Fitting a minibinder to the sheet of a ginger cysteine proteinase inhibitor

The edge of a β-sheet poses a mixed chemical problem. Its backbone offers hydrogen bonds to a partner that lines up precisely, while its side chains can place greasy groups right beside charged ones that are costly to take out of water. The target here, a cysteine proteinase inhibitor from ginger (Zingiber officinale), presents such a site, with valines scattered among arginines, lysines and a glutamate.

The target sequence: MNALLEITRVVKAREQVVAGTLYHLTVEAVEGGEKKLYEAKVWVKPWLNFKQVEEFKHVGEQGKSSVNS

The starting design, an 80-residue minibinder: NEKMRVRLIIEKNRLELIIEADGFPVTIVAEGVSEEEKEETKRILLEKFEKKKKFYEENPSMTFSQVVLKVILMEILGLQ

Folding the sequences together gives this model.
């Protein structure tokens, strides 16, 4: 099963310079026609074409939400 | 112009750059920075700032938060 998640805006952004960049993001995304908030940590080392999602979790504006798909 | 505010904070083992425009702040931080690493680390932080600033100036219809999202997504996807 494939769920389409469309990020529509960034609510909070912090970048941490390490070996590469560790992004700490709070983003709003549309999933199944609903706007949901997610917290994400993404580590990028561009010289290695390396990308790793360290964390991606639904935090919700109205509390816990179920996936509708 | 006065549309963008930037502050660079240099501490003993830490550099922090805070960018604010349109009421949206972005913090870029480096922790555990040795004295030998400070100049290169400062260059890296300023490079990240200049990239966002350039994109913001080139896209006057976009808010700063929209700029930040696009720039970060391009970096994550390897388009820059």
């Amino acid at each position: 099963m494939n769920a389409l998640l469309e990020i529509t805006r960034v609510v909070k952004a912090r970048e941490q310079v390490v070996a590469g960049t560790l992004y700490h993001l709070t983003v709003e995304a549309v999933e199944g026609g609903e706007k949901k908030l997610y917290e994400a940590k993404v580590w990028v080392k561009p010289w290695l074409n390396f990308k790793q999602v360290e964390e991606f979790k639904h935090v919700g504006e109205q509390g816990k939400s179920s996936v509708n798909s | 112009n006065e549309k963008m505010r930037v502050r660079l904070i240099i501490e003993k083992n830490r550099l922090e750059l805070i960018i604010e425009a349109d009421g949206f702040p972005v913090t870029i931080v480096a922790e555990g920075v040795s004295e030998e690493e400070k100049e290169e680390t400062k260059r890296i932080l300023l490079e990240k700032f200049e990239k966002k600033k350039k994109f913001y100036e080139e896209n006057p219809s976009m808010t700063f938060s929209q700029v930040v999202l696009k720039v970060i997504l391009m970096e994550i996807l390897g388009l820059q």

All structures and effects on binding below come from a structure prediction model, so they are presumably sensible estimates, but none has been measured.

In the starting model, the binder's third strand pairs with the target's backbone at E15 and V17. Its first helix covers target V17 and offers lysines to target E15, while its second helix lies across the sheet. Each round makes several substitutions in the template, meaning the best design so far. Substituted residues always belong to the binder, and target residues are marked as such.

Round 1 makes F24→I, L69→D and L73→I. F24 rests against target V10, V11 and K12, L69 covers target I7, R9 and V10, and L73 has no regular partner. The predicted effect is strongly negative, and the binder can no longer be placed reliably. Putting a carboxylate against nonpolar side chains is a plausible cause, as is losing the ring at 24.

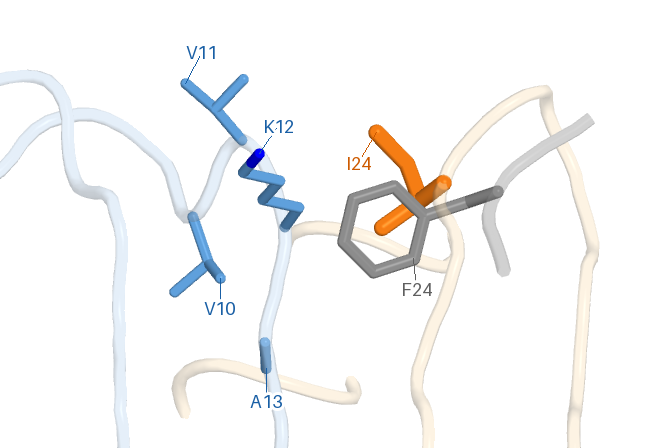
F24→I near target V10, V11, K12 and A13, with the old side chain in gray, the new one in orange and target residues in blue. Each close-up shows one of several predicted models, with close polar atoms joined by dashes; the discussion ignores those that don't recur across predictions.

Round 2 combines L45→M, K48→Y and E75→T. L45 and K48 both touch target V17, and K48 also makes a salt bridge to target E15 and a hydrogen bond to target T21. E75 hydrogen-bonds to target Y23. The variant is predicted to bind far more weakly, with no dependable binding mode. Tyrosine cannot replace the lysine's charge, which may be part of the cost.

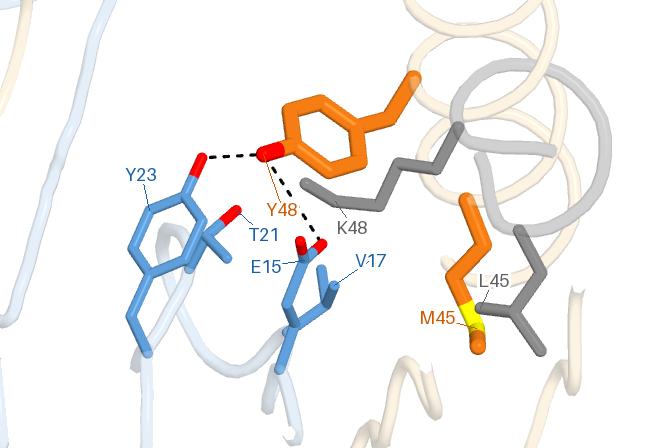
K48→Y and L45→M beside target E15, V17, T21 and Y23.

Round 3 tries K48→R, I72→T and L73→V, changing that bridging lysine, an isoleucine lying on target Y23 and L25, and its unengaged neighbor. These are expected to reduce affinity sharply, and no trustworthy complex emerges. Arginine keeps the charge, so its different shape or the smaller, more polar threonine may be responsible.

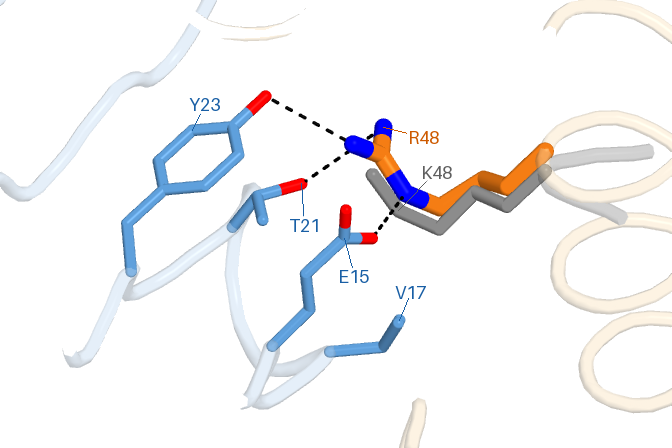
K48→R with target E15, V17, T21 and Y23.

Round 4 brings K52→L, S65→A and V68→L. K52 forms a salt bridge with target E15, while S65 grazes target V10 and V68 grazes target V10 and A13. Binding is predicted to be much weaker, and the arrangement is uncertain. The target's glutamate may miss its positive partner.

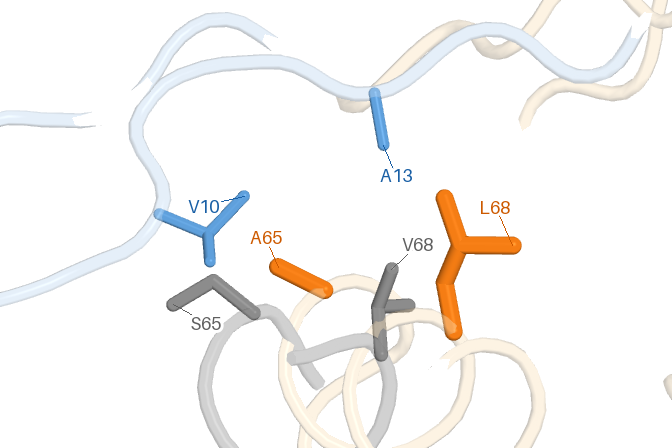
S65→A and V68→L near target V10 and A13.

In round 5 the substitutions are V29→I, E37→L and G78→N. V29 pairs with the backbone of target E15 and V17 and leans on target Q16. E37 makes no lasting contact, and G78 brushes target K51. The predicted effect is strongly negative. With no reliable placement, the contacts do not explain why.

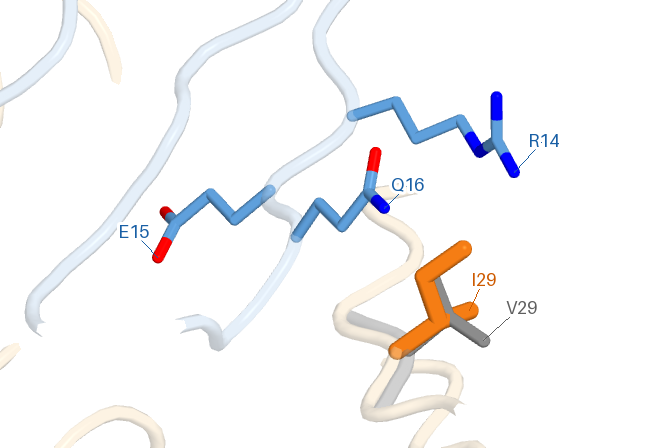
V29→I opposite target R14, E15 and Q16.

Round 6 makes K3→E, V26→N and L45→I. K3 has no stable partner, V26 lightly touches target A13 and E15, and L45 sits on target V17. A large reduction in affinity is expected, and the docking is unresolved. Asparagine may suit the pairing strand poorly, and a β-branched isoleucine may fit the helix less well than leucine.

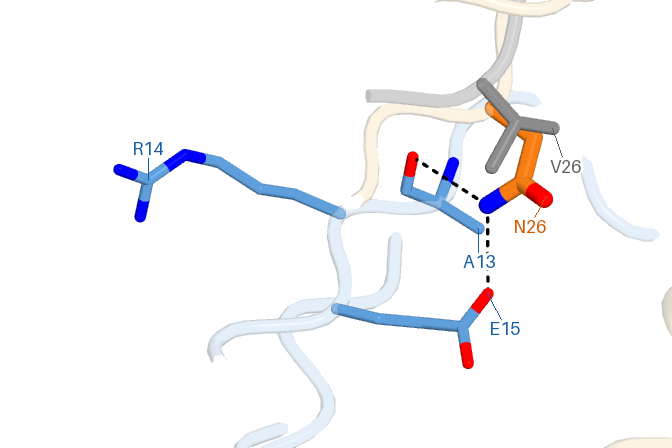
V26→N beside target A13, R14 and E15.

Round 7 combines F24→M, E31→K and K52→Q. F24 covers target V10 through K12, E31 skims target R14, Q16 and V17, and K52 pairs with target E15. This design is predicted to bind far more weakly and finds no convincing position. Charge could contribute, since a lysine arrives near the target's arginine while another leaves its glutamate.

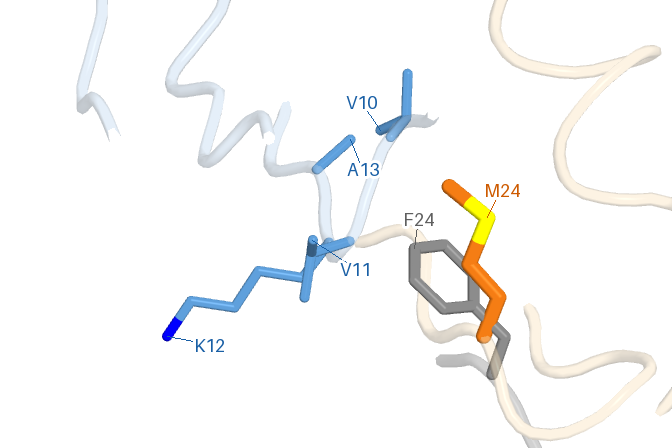
F24→M with target V10, V11, K12 and A13.

Round 8 tries P25→T, T27→E and S65→R. P25 and S65 make glancing contact with target A13 and V10 respectively, and T27 shares a backbone hydrogen bond with target E15. The predicted effect is positive, and all three enter the template. E27 keeps the backbone bond and adds a salt bridge to target R14. R65 lies along target R9 and V10 and hydrogen-bonds to the latter's backbone, while T25 still only grazes target A13. Together, the new contacts seem to outweigh bringing two arginines close.

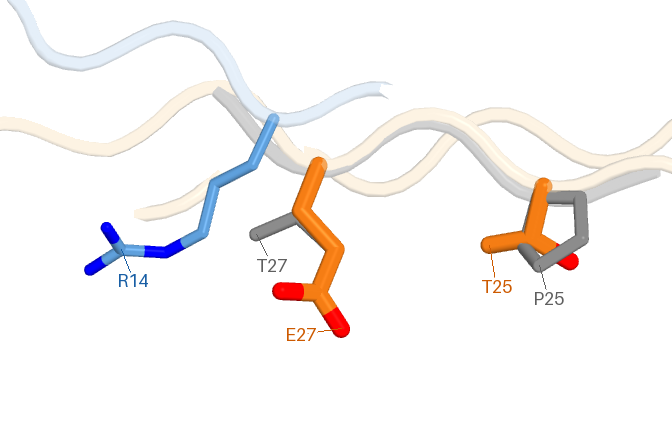
T27→E and P25→T with target R14.

Round 9 makes I44→T, L45→S and E75→Y. I44 and L45 press against target V17, and E75 bonds to target Y23, close to the like charge of target E15. The changes are expected to reduce affinity greatly, and the complex becomes ill defined. Small polar residues probably make a poor cover for the valine, whatever is gained by easing the repulsion.

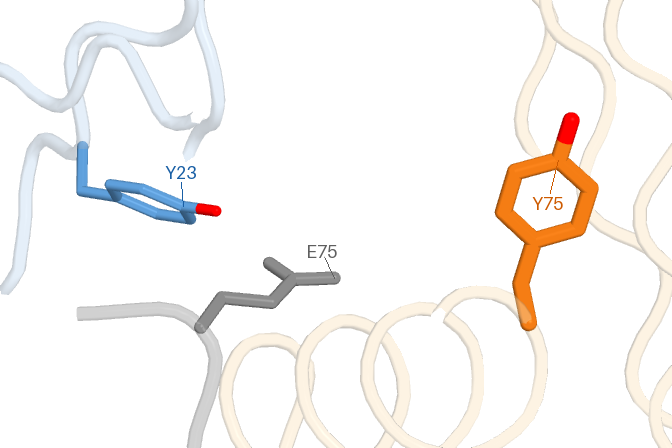
E75→Y near target Y23, with the variant overlaid on the template's pose.

Round 10 introduces F24→W, E27→W and G78→Y. The old residues cover target V10 through K12, bridge to target R14 and brush target K51, respectively. The predicted effect is strongly negative, with no credible docked structure. The large rings may crowd the interface, and tryptophan cannot form the salt bridge.

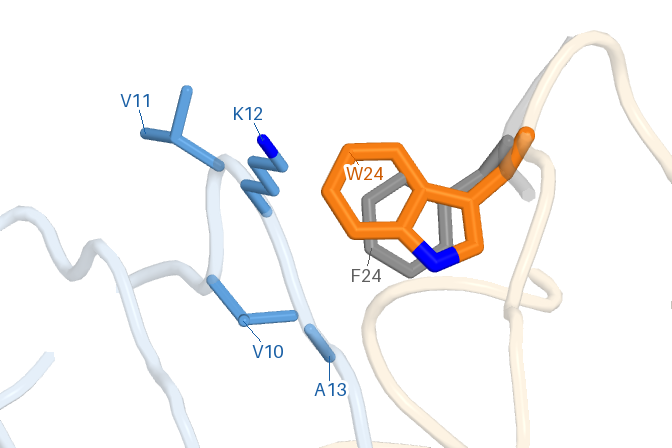
F24→W near target V10, V11, K12 and A13, with the variant overlaid on the template's pose.

Round 11 brings E31→D, F49→Y and L69→F. E31 skims target R14 and Q16, F49 has no regular contact, and L69 lies on target I7, R9 and V10. The variant is predicted to bind more tightly and becomes the template. F69 meets the same residues as the leucine, D31 just reaches target Q16, and Y49 stays unengaged. The broader ring may cover its patch better, though its contribution is not isolated.

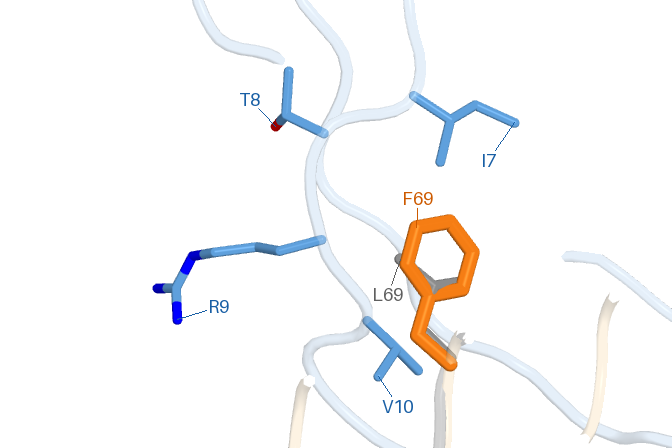
L69→F against target I7, T8, R9 and V10.

Round 12 combines K3→P, E35→P and K52→Y. Of the old residues only K52 consistently engages the target, through its salt bridge to target E15. The predicted effect is negative. Y52 touches and hydrogen-bonds to that glutamate, and binder A30 gains contact with target V17. A neutral partner may be worth less here than a charged one, although the prolines could also disturb the binder.

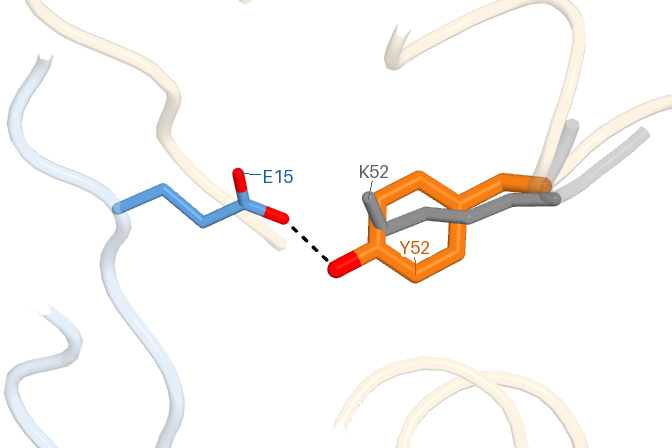
K52→Y beside target E15.

Round 13 tries E27→F, V29→L and I76→M. E27 bridges to target R14, V29 leans on target Q16, and I76 sits on target Y23 and V42. Binding is predicted to be much weaker. Yet the strands stay paired, F27 adds a backbone bond to target A13, both F27 and L29 touch target R14, and M76 keeps the same neighbors. The lost salt bridge is a suspect, as is leucine's lower preference for strands.

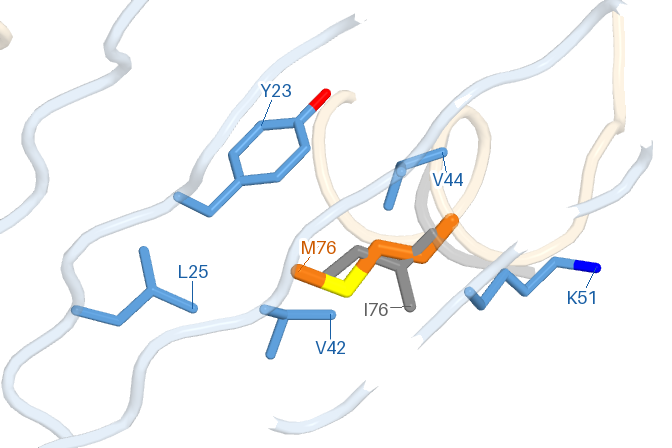
I76→M among target Y23, L25, V42, V44 and K51.

Round 14 makes V26→L, A30→G and L73→M. V26 rests on target A13, A30 grazes target V17, and L73 has no stable partner. The set is expected to enhance affinity and is carried into the template. L26 and G30 keep their predecessors' contacts, and M73 just reaches target L25. Elsewhere, binder D31 gains a salt bridge to target R14 and binder F69 extends onto target T8, suggesting that the interface settles a little differently.

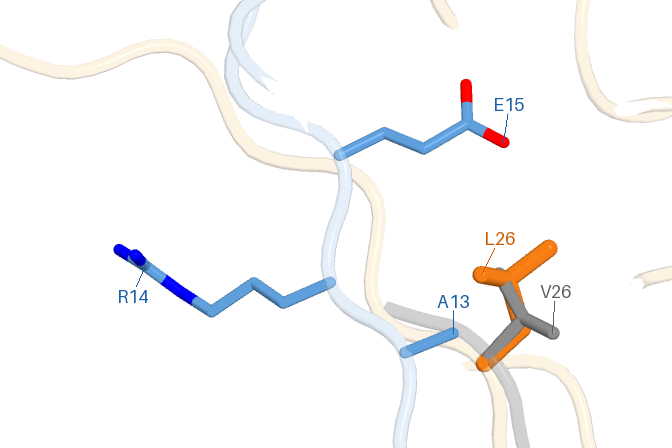
V26→L beside target A13, R14 and E15.

In round 15 the substitutions are F24→Y, E27→D and V29→L, all on the pairing strand. F24 covers target V10 through K12, E27 bridges to target R14, and V29 touches target Q16. The variant is predicted to bind far more weakly. Backbone pairing survives, but Y24 makes only faint contact, and D27 and L29 lose those side-chain partners. Binder D31 also lets go of target R14 and Q16, and binder R65 loses its bond to target V10. Even conservative changes on this strand appear able to loosen distant contacts.

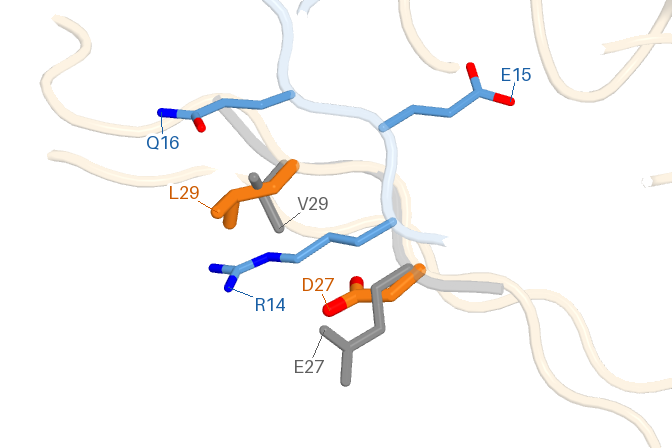
V29→L and E27→D opposite target R14, E15 and Q16.

Round 16 combines K52→Y, R65→E and L77→A. K52 pairs with target E15, R65 lies along target R9 and V10, and L77 brushes target K51. The predicted effect is negative. Y52 again hydrogen-bonds to the glutamate, while E65 makes a salt bridge to target R9 but lacks the arginine's packing and backbone bond. Binder K48 also slips off target V17. The new charge pair apparently does not repay the combined losses.

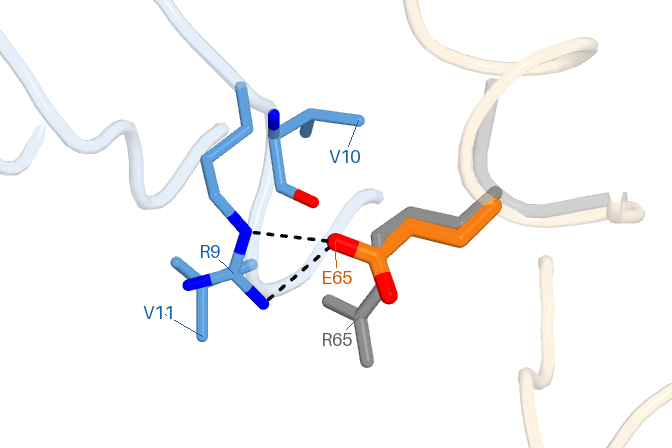
R65→E near target R9, V10 and V11.

Round 17 tries E27→T, K52→Y and F69→L. E27 and K52 bridge to target R14 and E15 respectively, and F69 spans target I7 through V10. These changes are expected to reduce affinity. T27 keeps only its backbone bond, Y52 trades the salt bridge for a hydrogen bond and packing, and L69 misses target T8. Binder M73 picks up target I7, but that seems too little to compensate.

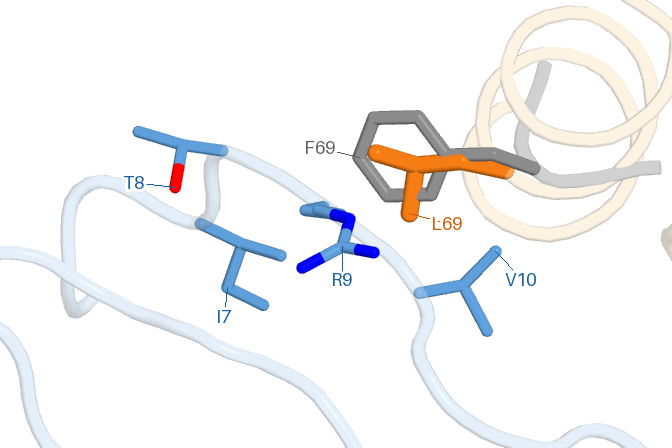
F69→L against target I7, T8, R9 and V10.

Round 18 brings L26→P, L45→N and R65→Y. L26 rests on target A13, L45 on target V17, and R65 on target R9 and V10. The predicted effect is strongly negative, and the binder has no reliable position. Proline may distort the pairing strand, and asparagine is probably a poor partner for valine.

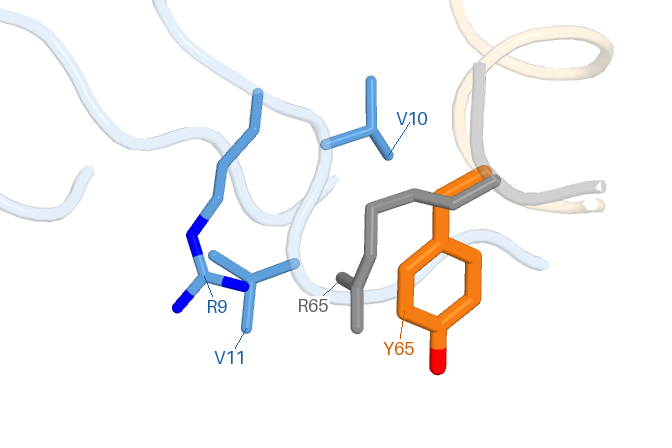
R65→Y near target R9, V10 and V11.

The best design is therefore the template from round 14, which is predicted to bind far more tightly than the start. It carries P25→T, V26→L, T27→E, A30→G, E31→D, F49→Y, S65→R, L69→F and L73→M.

Its sequence: NEKMRVRLIIEKNRLELIIEADGFTLEIVGDGVSEEEKEETKRILLEKYEKKKKFYEENPSMTFRQVVFKVIMMEILGLQ

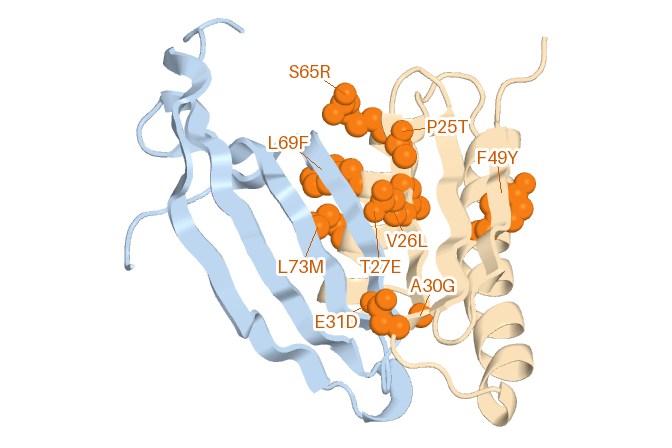
The whole final complex, with the target in pale blue, the binder in pale orange and side chains that differ from the start as orange spheres.

Because substitutions always come in groups, what this target wants at any one position is an inference. The predictions favor a binder strand paired with the backbone of target E15 and V17, carrying phenylalanine at 24, leucine at 26 and valine at 29, with glutamate at 27 and aspartate at 31 to meet target R14. On the first helix, they favor nonpolar I44 and L45 over target V17, and lysines at 48 and 52 beside target E15. On the second, they favor arginine at 65 and phenylalanine at 69 around target R9 and V10, with I72, E75 and I76 gathered about target Y23.

The predictions disfavor designs that put polar residues on the nonpolar contacts, remove the charged partners of target R14 or E15, or replace binder F24, V29 or L45, even with close relatives. Nearby like charges seem a smaller concern: binder R65 and E75 each sit near one, yet both also pack and hydrogen-bond, and both remain in the design with the highest predicted affinity.